Side-chain swaps in a minibinder against RuvC

The binder covers a mostly helical surface of bacterial RuvC, the crossover junction endodeoxyribonuclease that cuts Holliday junctions. Nonpolar side chains and exposed backbone lie among charged residues there, with a strand and several loops at the margins.

Target sequence: MITTGLGLIEARGGHCFYRGSAAIAPPRDWALERRLEHLFTATCEFLATHRPAFMVVEKLIHVQNSQVALKLGHARGVLLLASARSGVPMVDYTPREVKLAVSGNGAASKEQIQRMVQAVLGMKELPVPHDIADGLALAICHAHRTLKPARNALA

Starting binder, 90 residues: EEEEEKLSEELYALAEKLAEAMLRKDDIDEEVWAEVKKFLEGKGKDIKRNFYAVVLLWIGSAYLNGVSEEKVEKLSKKFIKKFEEYEKEQ

Predicted starting complex, target first:
């Protein structure tokens, strides 16, 4: 089952600064609808507290188990709803896109991503759990996409 | 504090310069690499690791802007090898 890791960064001129993180891990024995409600509420609170310019999420591709894929789809739908309610646009990247962007290796391990995130953000300790590192990596990935071409350069 | 921020700005600018030169030349730009070695001379492990990560980030993010996955991975591997050789010389 998936712990949702939320990572918050600030990006200025290609510089990424760590600003916070949260792991959302409702009890595994809760019914699905209760777990989803918790995810929604916690996400909305995080977005309301920090007011980010974007919420960056993982895009669902190549999920091997159909039951896992459904659960990820449910979580994604909840995050979309939180985005709509909070007025914070949601963008997504595939795991491969994130791994390539952050490490130059589309097959990077979870440990490699943790180390790269730590190094990029100058963190004294590895970001843990892996879900928080994944959230920070997603944010870093998007921050660098928006710096180079599409948003700041073309506006 | 302010000096750390200026060092970080120099680090990011040089990392971008190296990565962009590599993307243009499809190989390590030896002139820019010489600048990199000069910049890193005397710097601690944390700064060198930060620079390493930022270069890979700039190369990797080029994928998001239309550069092929194959090219990104090739250039990333070239940089990793070059940086490892540099560290062994230290």

At the start, the binder's third helix lies across the target surface formed by Leu100, Met116, Ala119, Val120 and Ile140 through Arg145. Its fourth helix meets target Arg96, Leu100 and the loop around Gly104, and its first helix touches target Gly14 and His15. All structures and outcomes here come from computation, and none has been measured. Each design is made from, and compared with, the best one so far, called the parent.

Design 1. Glu16Met/Leu57Ala/Leu64Arg is computed to be unfavorable, and no reliable complex is predicted. In the parent, binder Leu57 packs against target Val120, Ile140 and His144, and Leu64 against Tyr93, Glu97, Ala101, Cys141 and Arg145. Glu16 has no steady partner. Shrinking one leucine and charging the other probably weakens the nonpolar center of the interface, though the swaps cannot be judged separately.

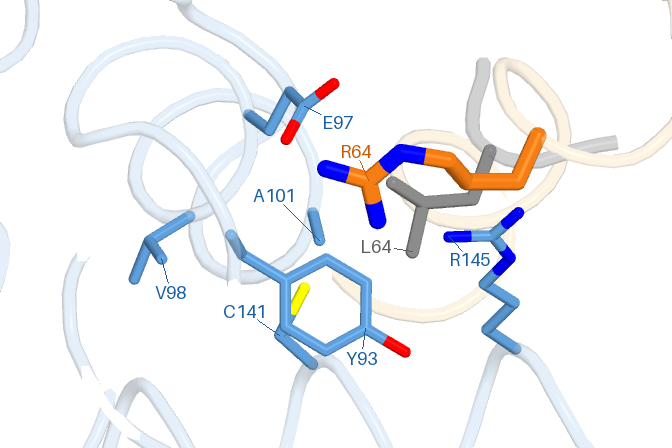
Leu64Arg near target Tyr93, Glu97, Cys141 and Arg145, with the old side chain gray, the new one orange and the target's residues blue. The close-ups each come from a single predicted structure, whose polar contacts are dashed; the description keeps to bonds found in a majority of the models.

Design 2. Glu5Ile is computed to be neutral. Position 5 lies in the binder's N-terminal loop, and neither side chain makes lasting contact with the target in this setting. The parent stays.

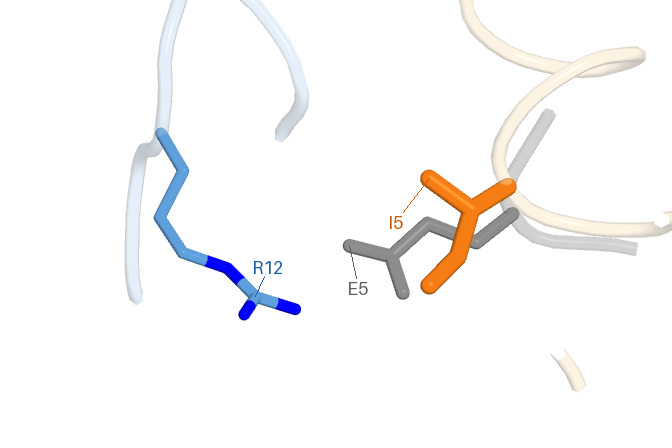
Glu5Ile, shown with target Arg12.

Design 3. Leu56Ile, in the third helix, is computed to be favorable. Leucine packs on target Met116, while isoleucine keeps that contact and adds Ser103. Binder Tyr52 also settles against Met116, although Leu64 loses target Ala101. The two side chains have the same size, so branching nearer the backbone may simply fit this spot better. This design becomes the parent.

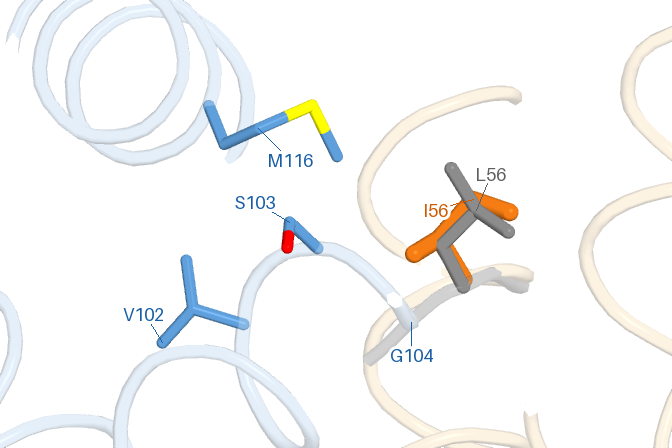
Leu56Ile beside target Ser103 and Met116.

Design 4. For Ser61Asp, the computed effect is strongly unfavorable. The serine, in the third helix, only grazes target Ala101 and His144. Aspartate packs on His144, but binder Leu64 loses target Cys141 and binder Asn65 loses target Pro149. A carboxylate may be poorly suited to the end of this target helix, where backbone carbonyls already carry partial negative charge.

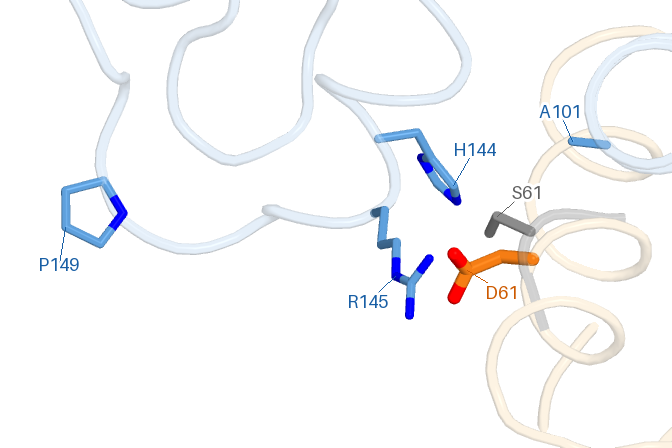
Ser61Asp among target Ala101, His144, Arg145 and Pro149.

Design 5. Glu20Ile/Ala53Ile/Tyr63Thr is computed to be highly unfavorable, with no trustworthy placement of the binder. The parent's Ala53 rests on target Ala119 and Val120, its Tyr63 covers Glu97 and Leu100, and its Glu20 makes no steady contact. Crowding at position 53 and lost coverage at 63 are both plausible causes.

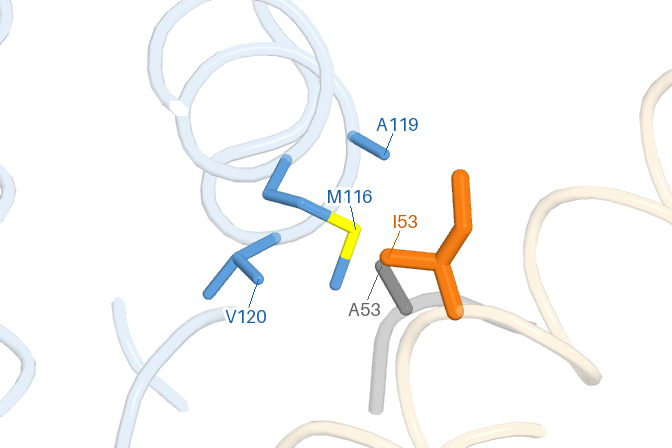
Ala53Ile facing target Met116, Ala119 and Val120.

Design 6. Glu2Gln makes essentially no computed difference. Neither side chain at this end of the binder holds on to the target. Binder Trp58 picks up a contact with target Leu147 without evident benefit, and the parent is kept.

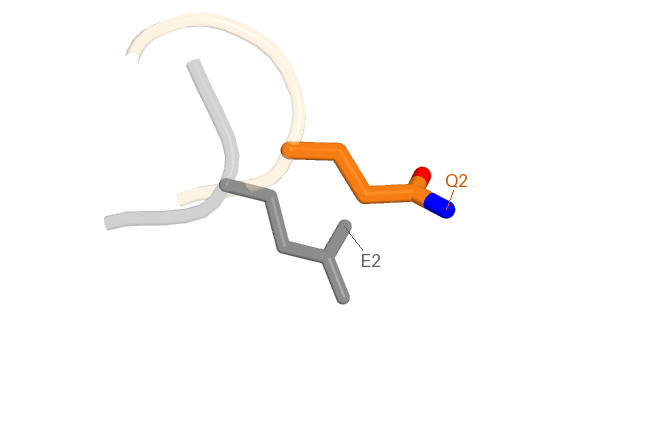
Glu2Gln, with no target residue close enough to be drawn.

Design 7. Together, Val54Tyr/Ser61Arg/Leu64Phe are computed to be favorable. All three lie in the third helix. Where valine had no steady contact, Tyr54 packs on target His15, Val120 and His144 and hydrogen-bonds to the backbone of Cys16. Arg61 lies along target His144 and Arg145 and hydrogen-bonds to the backbone of His144 and Leu147, as suits a long donor near exposed carbonyls.

Binder Phe64 keeps the leucine's packing partners and adds target Ala101, though a backbone hydrogen bond to Arg145 goes. Binder Val72 gains target Leu100, while Tyr63 loses Glu97 and Asn65 loses Pro149. The credit cannot be divided, and all three swaps pass into the new parent.

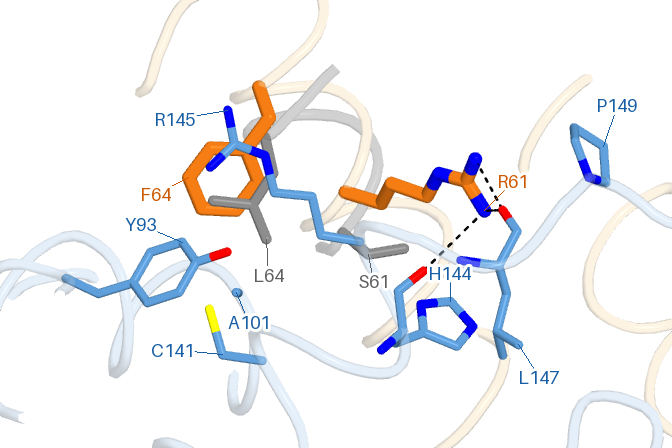
Leu64Phe and Ser61Arg against target Tyr93, Cys141, His144, Arg145 and Leu147.

Design 8. Glu5Ile, tried on this parent, is computed to be favorable. The glutamate here forms a salt bridge with target Arg12, and isoleucine trades it for packing on Gly122. Binder Lys6 now packs on target His15 and Leu7 makes a backbone hydrogen bond to it, while Tyr54 loses Val120. The gain may come from the whole loop settling against the target's strand. Since the same swap was neutral in design 2, its value appears to depend on the rest of the binder. It is carried forward.

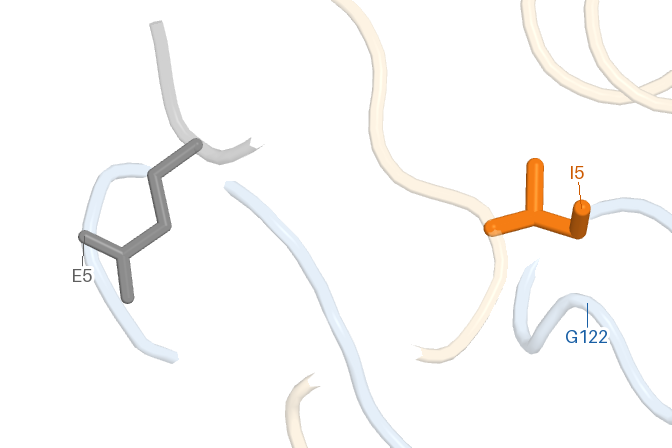
Glu5Ile near target Gly122, with the old binder laid onto the new pose.

Design 9. The computed result of Tyr12Phe/Glu16Lys/Phe64Arg is strongly unfavorable. Binder Phe12 still packs on target Gly14 and His15 and adds Gly13, but it lacks the hydroxyl that bonded to the Gly14 backbone. Lys16 gives up a faint contact with target Pro149 and Ala150. Arg64 hydrogen-bonds to the backbone of target Arg145 but abandons Tyr93, Glu97 and Cys141. The binder's N-terminal loop also leaves Gly122 and His15. Any of these losses could contribute.

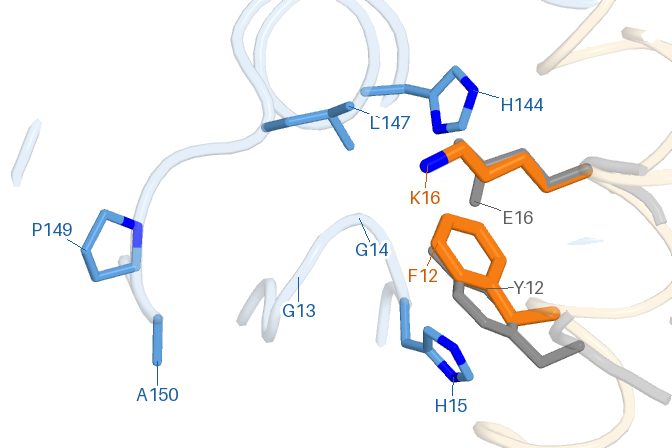
Tyr12Phe and Glu16Lys near target Gly13, Gly14, His15, Pro149 and Ala150.

Design 10. Ala53Phe/Tyr63Gln/Ile80Tyr is computed to be very unfavorable. Phe53 adds target Met116 to the alanine's partners, and Gln63 keeps Leu100 while packing on Glu97 and bonding to its backbone. Tyr80 loses the isoleucine's slight touch on target Ser103. Binder Glu9 and Tyr12 gain target Gly13 and His144 respectively, but the N-terminal loop's contacts with Gly122 and His15 disappear. Bulk at position 53 may be displacing the binder, though this design does not isolate it.

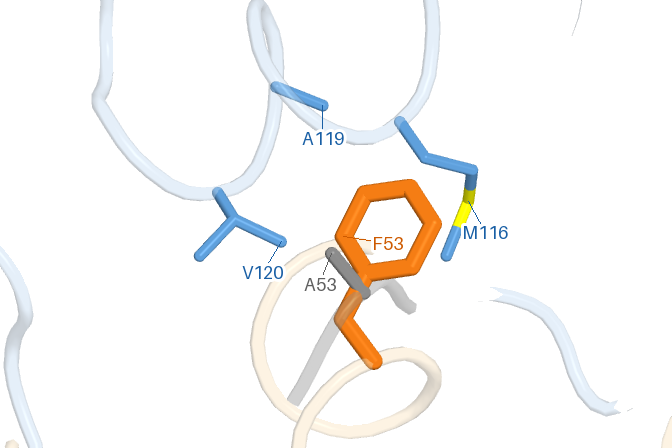
Ala53Phe against target Met116, Ala119 and Val120.

Design 11. On its own, Phe64Met is computed to be strongly unfavorable, and the predicted complex becomes uncertain. The parent's ring packs against target Tyr93, Glu97, Cys141 and Arg145. Methionine is nonpolar too, and leucine served here in earlier parents, so the site may need a broad or branched shape that a slender, flexible chain cannot supply.

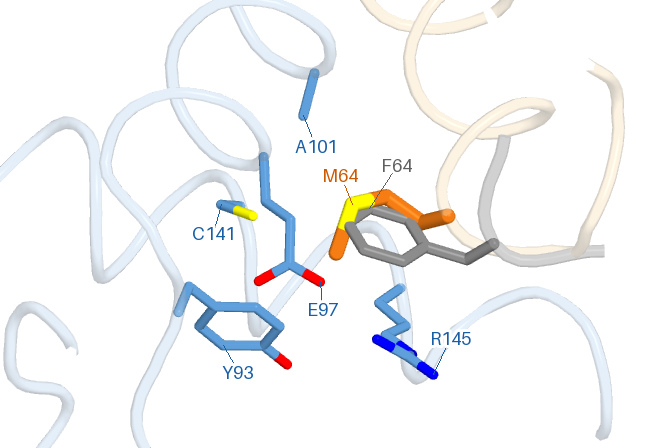
Phe64Met among target Tyr93, Glu97, Ala101, Cys141 and Arg145.

Design 12. A large unfavorable change is computed for Ile5Leu/Arg61Glu/Val72Ala. Leu5 moves from target Gly122 to Phe17, and binder Lys6, Leu7 and Tyr12 lose His15, although Ser8 gains it and Tyr12 gains His144. Glu61 stays on target His144 and forms a salt bridge with Lys148, but gives up Arg145 and the bond to the Leu147 backbone. Ala72 hardly reaches target Leu100. The result agrees with design 4 in disfavoring an acid at 61, but the other swaps may share the cost.

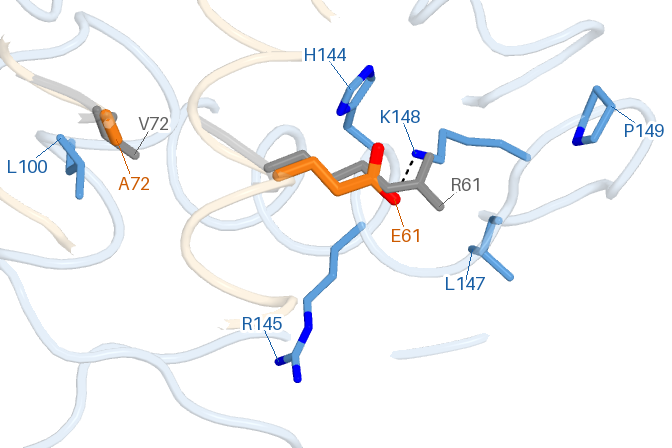
Arg61Glu and Val72Ala with target Leu100, His144, Arg145, Leu147 and Lys148.

Design 13. Ala53Glu is computed to be markedly unfavorable. Glutamate keeps target Ala119 and reaches Met116 but loses Val120, putting a charge against nonpolar side chains. The binder's N-terminal loop leaves target Gly122 and His15, while Ser8 and Tyr12 take up His15 and His144. As with the other replacements at 53, added size may keep the helices from sitting close.

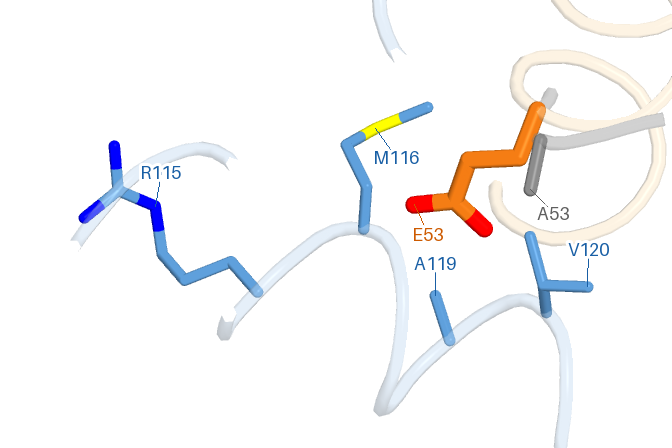
Ala53Glu near target Arg115, Met116, Ala119 and Val120.

Design 14. In combination, Ile5Ala/Arg49Ala/Ile56Leu is computed to be unfavorable. Ala5 no longer reaches target Gly122, and binder Lys6 and Leu7 lose His15. Arg49 packed on target Gln118 and Ala119, whereas alanine only brushes Ala119. Leu56 keeps both target Ser103 and Met116, so contacts alone do not explain the earlier preference for isoleucine. Binder Trp58 also loses target Leu147, and Tyr54 regains Val120. The two shortened side chains plausibly cost packing at the rim.

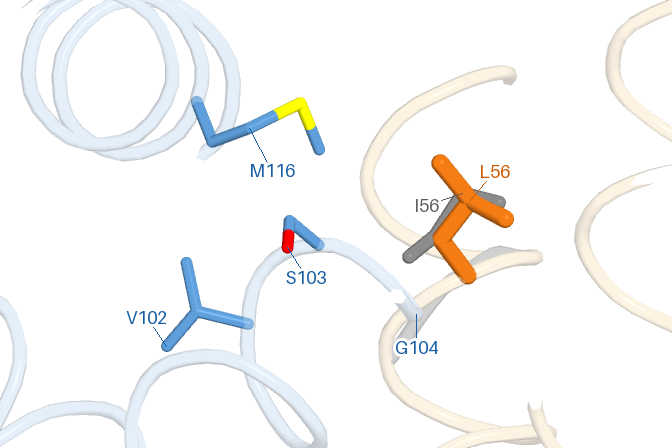
Ile56Leu next to target Ser103 and Met116.

Design 15. The single swap Glu73Leu is computed to be strongly unfavorable. From the fourth helix, the glutamate forms a salt bridge with target Arg96, packs on Leu100 and hydrogen-bonds to the Gly106 backbone. Leucine keeps none of these and packs on Asn105 instead. The binder's distant N-terminal loop also loses Gly122 and His15. A carboxylate likely suits this site because it can both pair with arginine and accept a bond from a backbone amide.

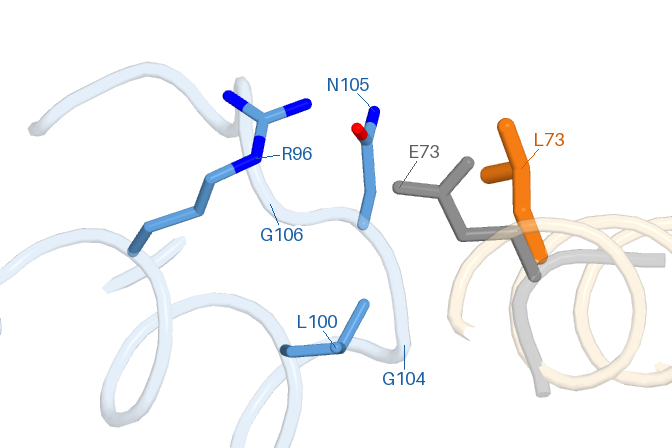
Glu73Leu among target Arg96, Leu100, Asn105 and Gly106.

Design 16. Ala53Leu has a strongly unfavorable computed effect. Like glutamate, leucine reaches target Met116 and keeps Ala119 but loses Val120. Binder Leu57 gains target Val102 and Tyr12 gains His144, while the N-terminal loop loses its hold. Leucine is uncharged and sits well in helices, so size is the simplest explanation covering all the replacements at 53.

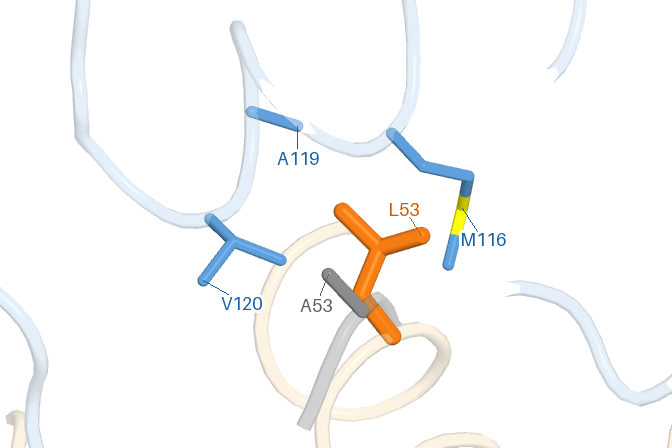
Ala53Leu opposite target Met116, Ala119 and Val120.

Design 17. Arg61Trp is computed to be very unfavorable. Tryptophan still packs on target His144 and Arg145 and adds Ala150, but the hydrogen bond to the Leu147 backbone is lost. Binder Glu16 gains a salt bridge with target Lys148 and Tyr54 regains Val120, while the N-terminal loop slips off Gly122 and His15. Bulk alone seems insufficient here, and arginine's flexible reach to the backbone probably matters.

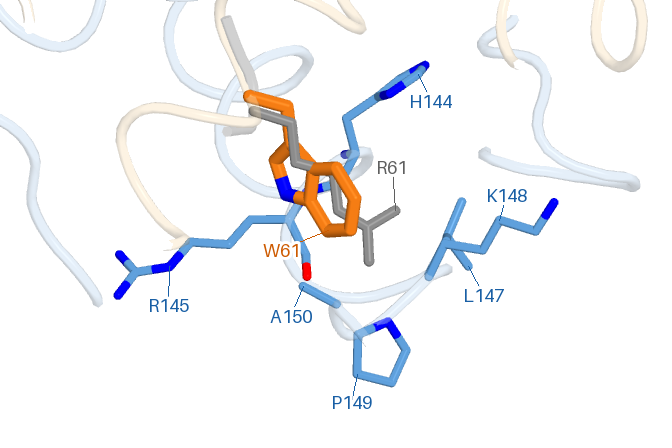
Arg61Trp beside target His144, Arg145, Leu147 and Ala150.

Design 18. For Glu2Asp/Asn50Met/Val72Asp, the computed outcome is highly unfavorable. Position 2 remains out of contact. Asn50 hydrogen-bonds to the backbone of target Ala119 and Val120, whereas methionine only skims the stretch from Ala119 to Gly122. Asp72 retains little of the valine's packing on target Leu100. Binder Arg49 and Ile5 lose their partners, though Tyr54 packs on target Val120 and bonds to its backbone. The changes at 50 and 72 are the likelier causes, but neither is isolated.

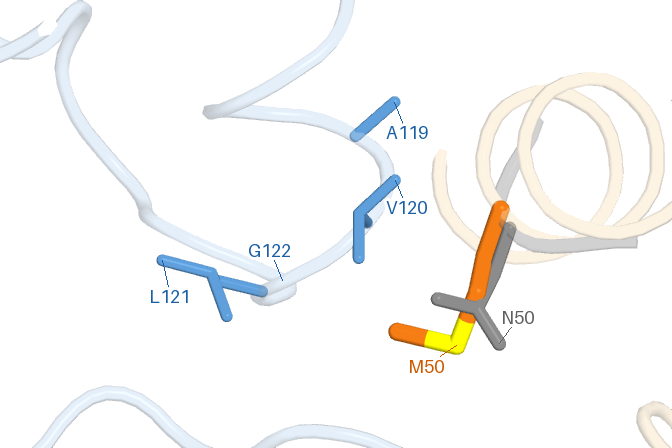
Asn50Met near target Ala119, Val120, Leu121 and Gly122.

The best binder is design 8, which carries Glu5Ile/Val54Tyr/Leu56Ile/Ser61Arg/Leu64Phe. It is computed to be far more favorable than the start, and its interface is predicted with confidence.

Final binder: EEEEIKLSEELYALAEKLAEAMLRKDDIDEEVWAEVKKFLEGKGKDIKRNFYAYVILWIGRAYFNGVSEEKVEKLSKKFIKKFEEYEKEQ

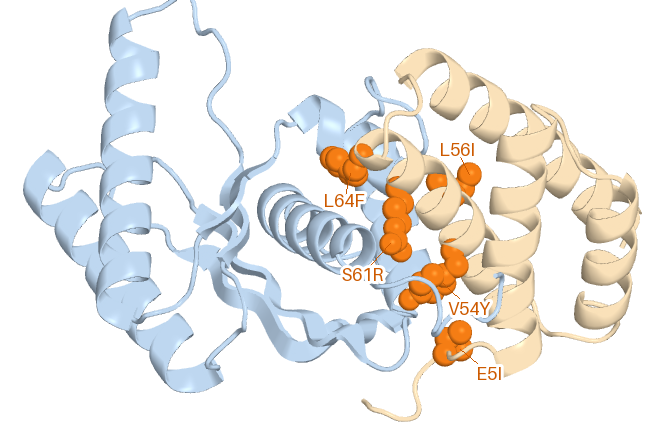
The whole final complex, with the target pale blue, the binder pale orange and the side chains that differ from the start as orange spheres.

The predictions favor a closely fitted third helix as the center of the interface. Binder position 53 does best as alanine against target Ala119 and Val120, with isoleucine at 56 against Ser103 and Met116. Leu57 covers target Val120, Ile140 and His144, and a broad nonpolar side chain at 64, phenylalanine in the best design, covers Tyr93 and Cys141.

Around this center, the favored side chains bond to exposed target backbone: binder Asn50 to Ala119 and Val120, Tyr54 to Cys16, Arg61 to Leu147, Tyr12 to Gly14, and Glu73 to Gly106. Binder Glu69 and Glu73 pair with target Arg96, and Tyr63 and Val72 cover Leu100. Single swaps support Arg61 and Glu73, while the case for the others rests on combined swaps or contacts alone. Once the third helix carries its swaps, isoleucine is favored at 5, with the loop lying against target Gly122 and His15.

The predictions argue against larger side chains at 53, acids or tryptophan at 61, methionine and probably arginine at 64, and a nonpolar replacement for Glu73. New contacts are not enough by themselves, since several unfavorable designs gain some while losing backbone hydrogen bonds and the hold of the N-terminal loop.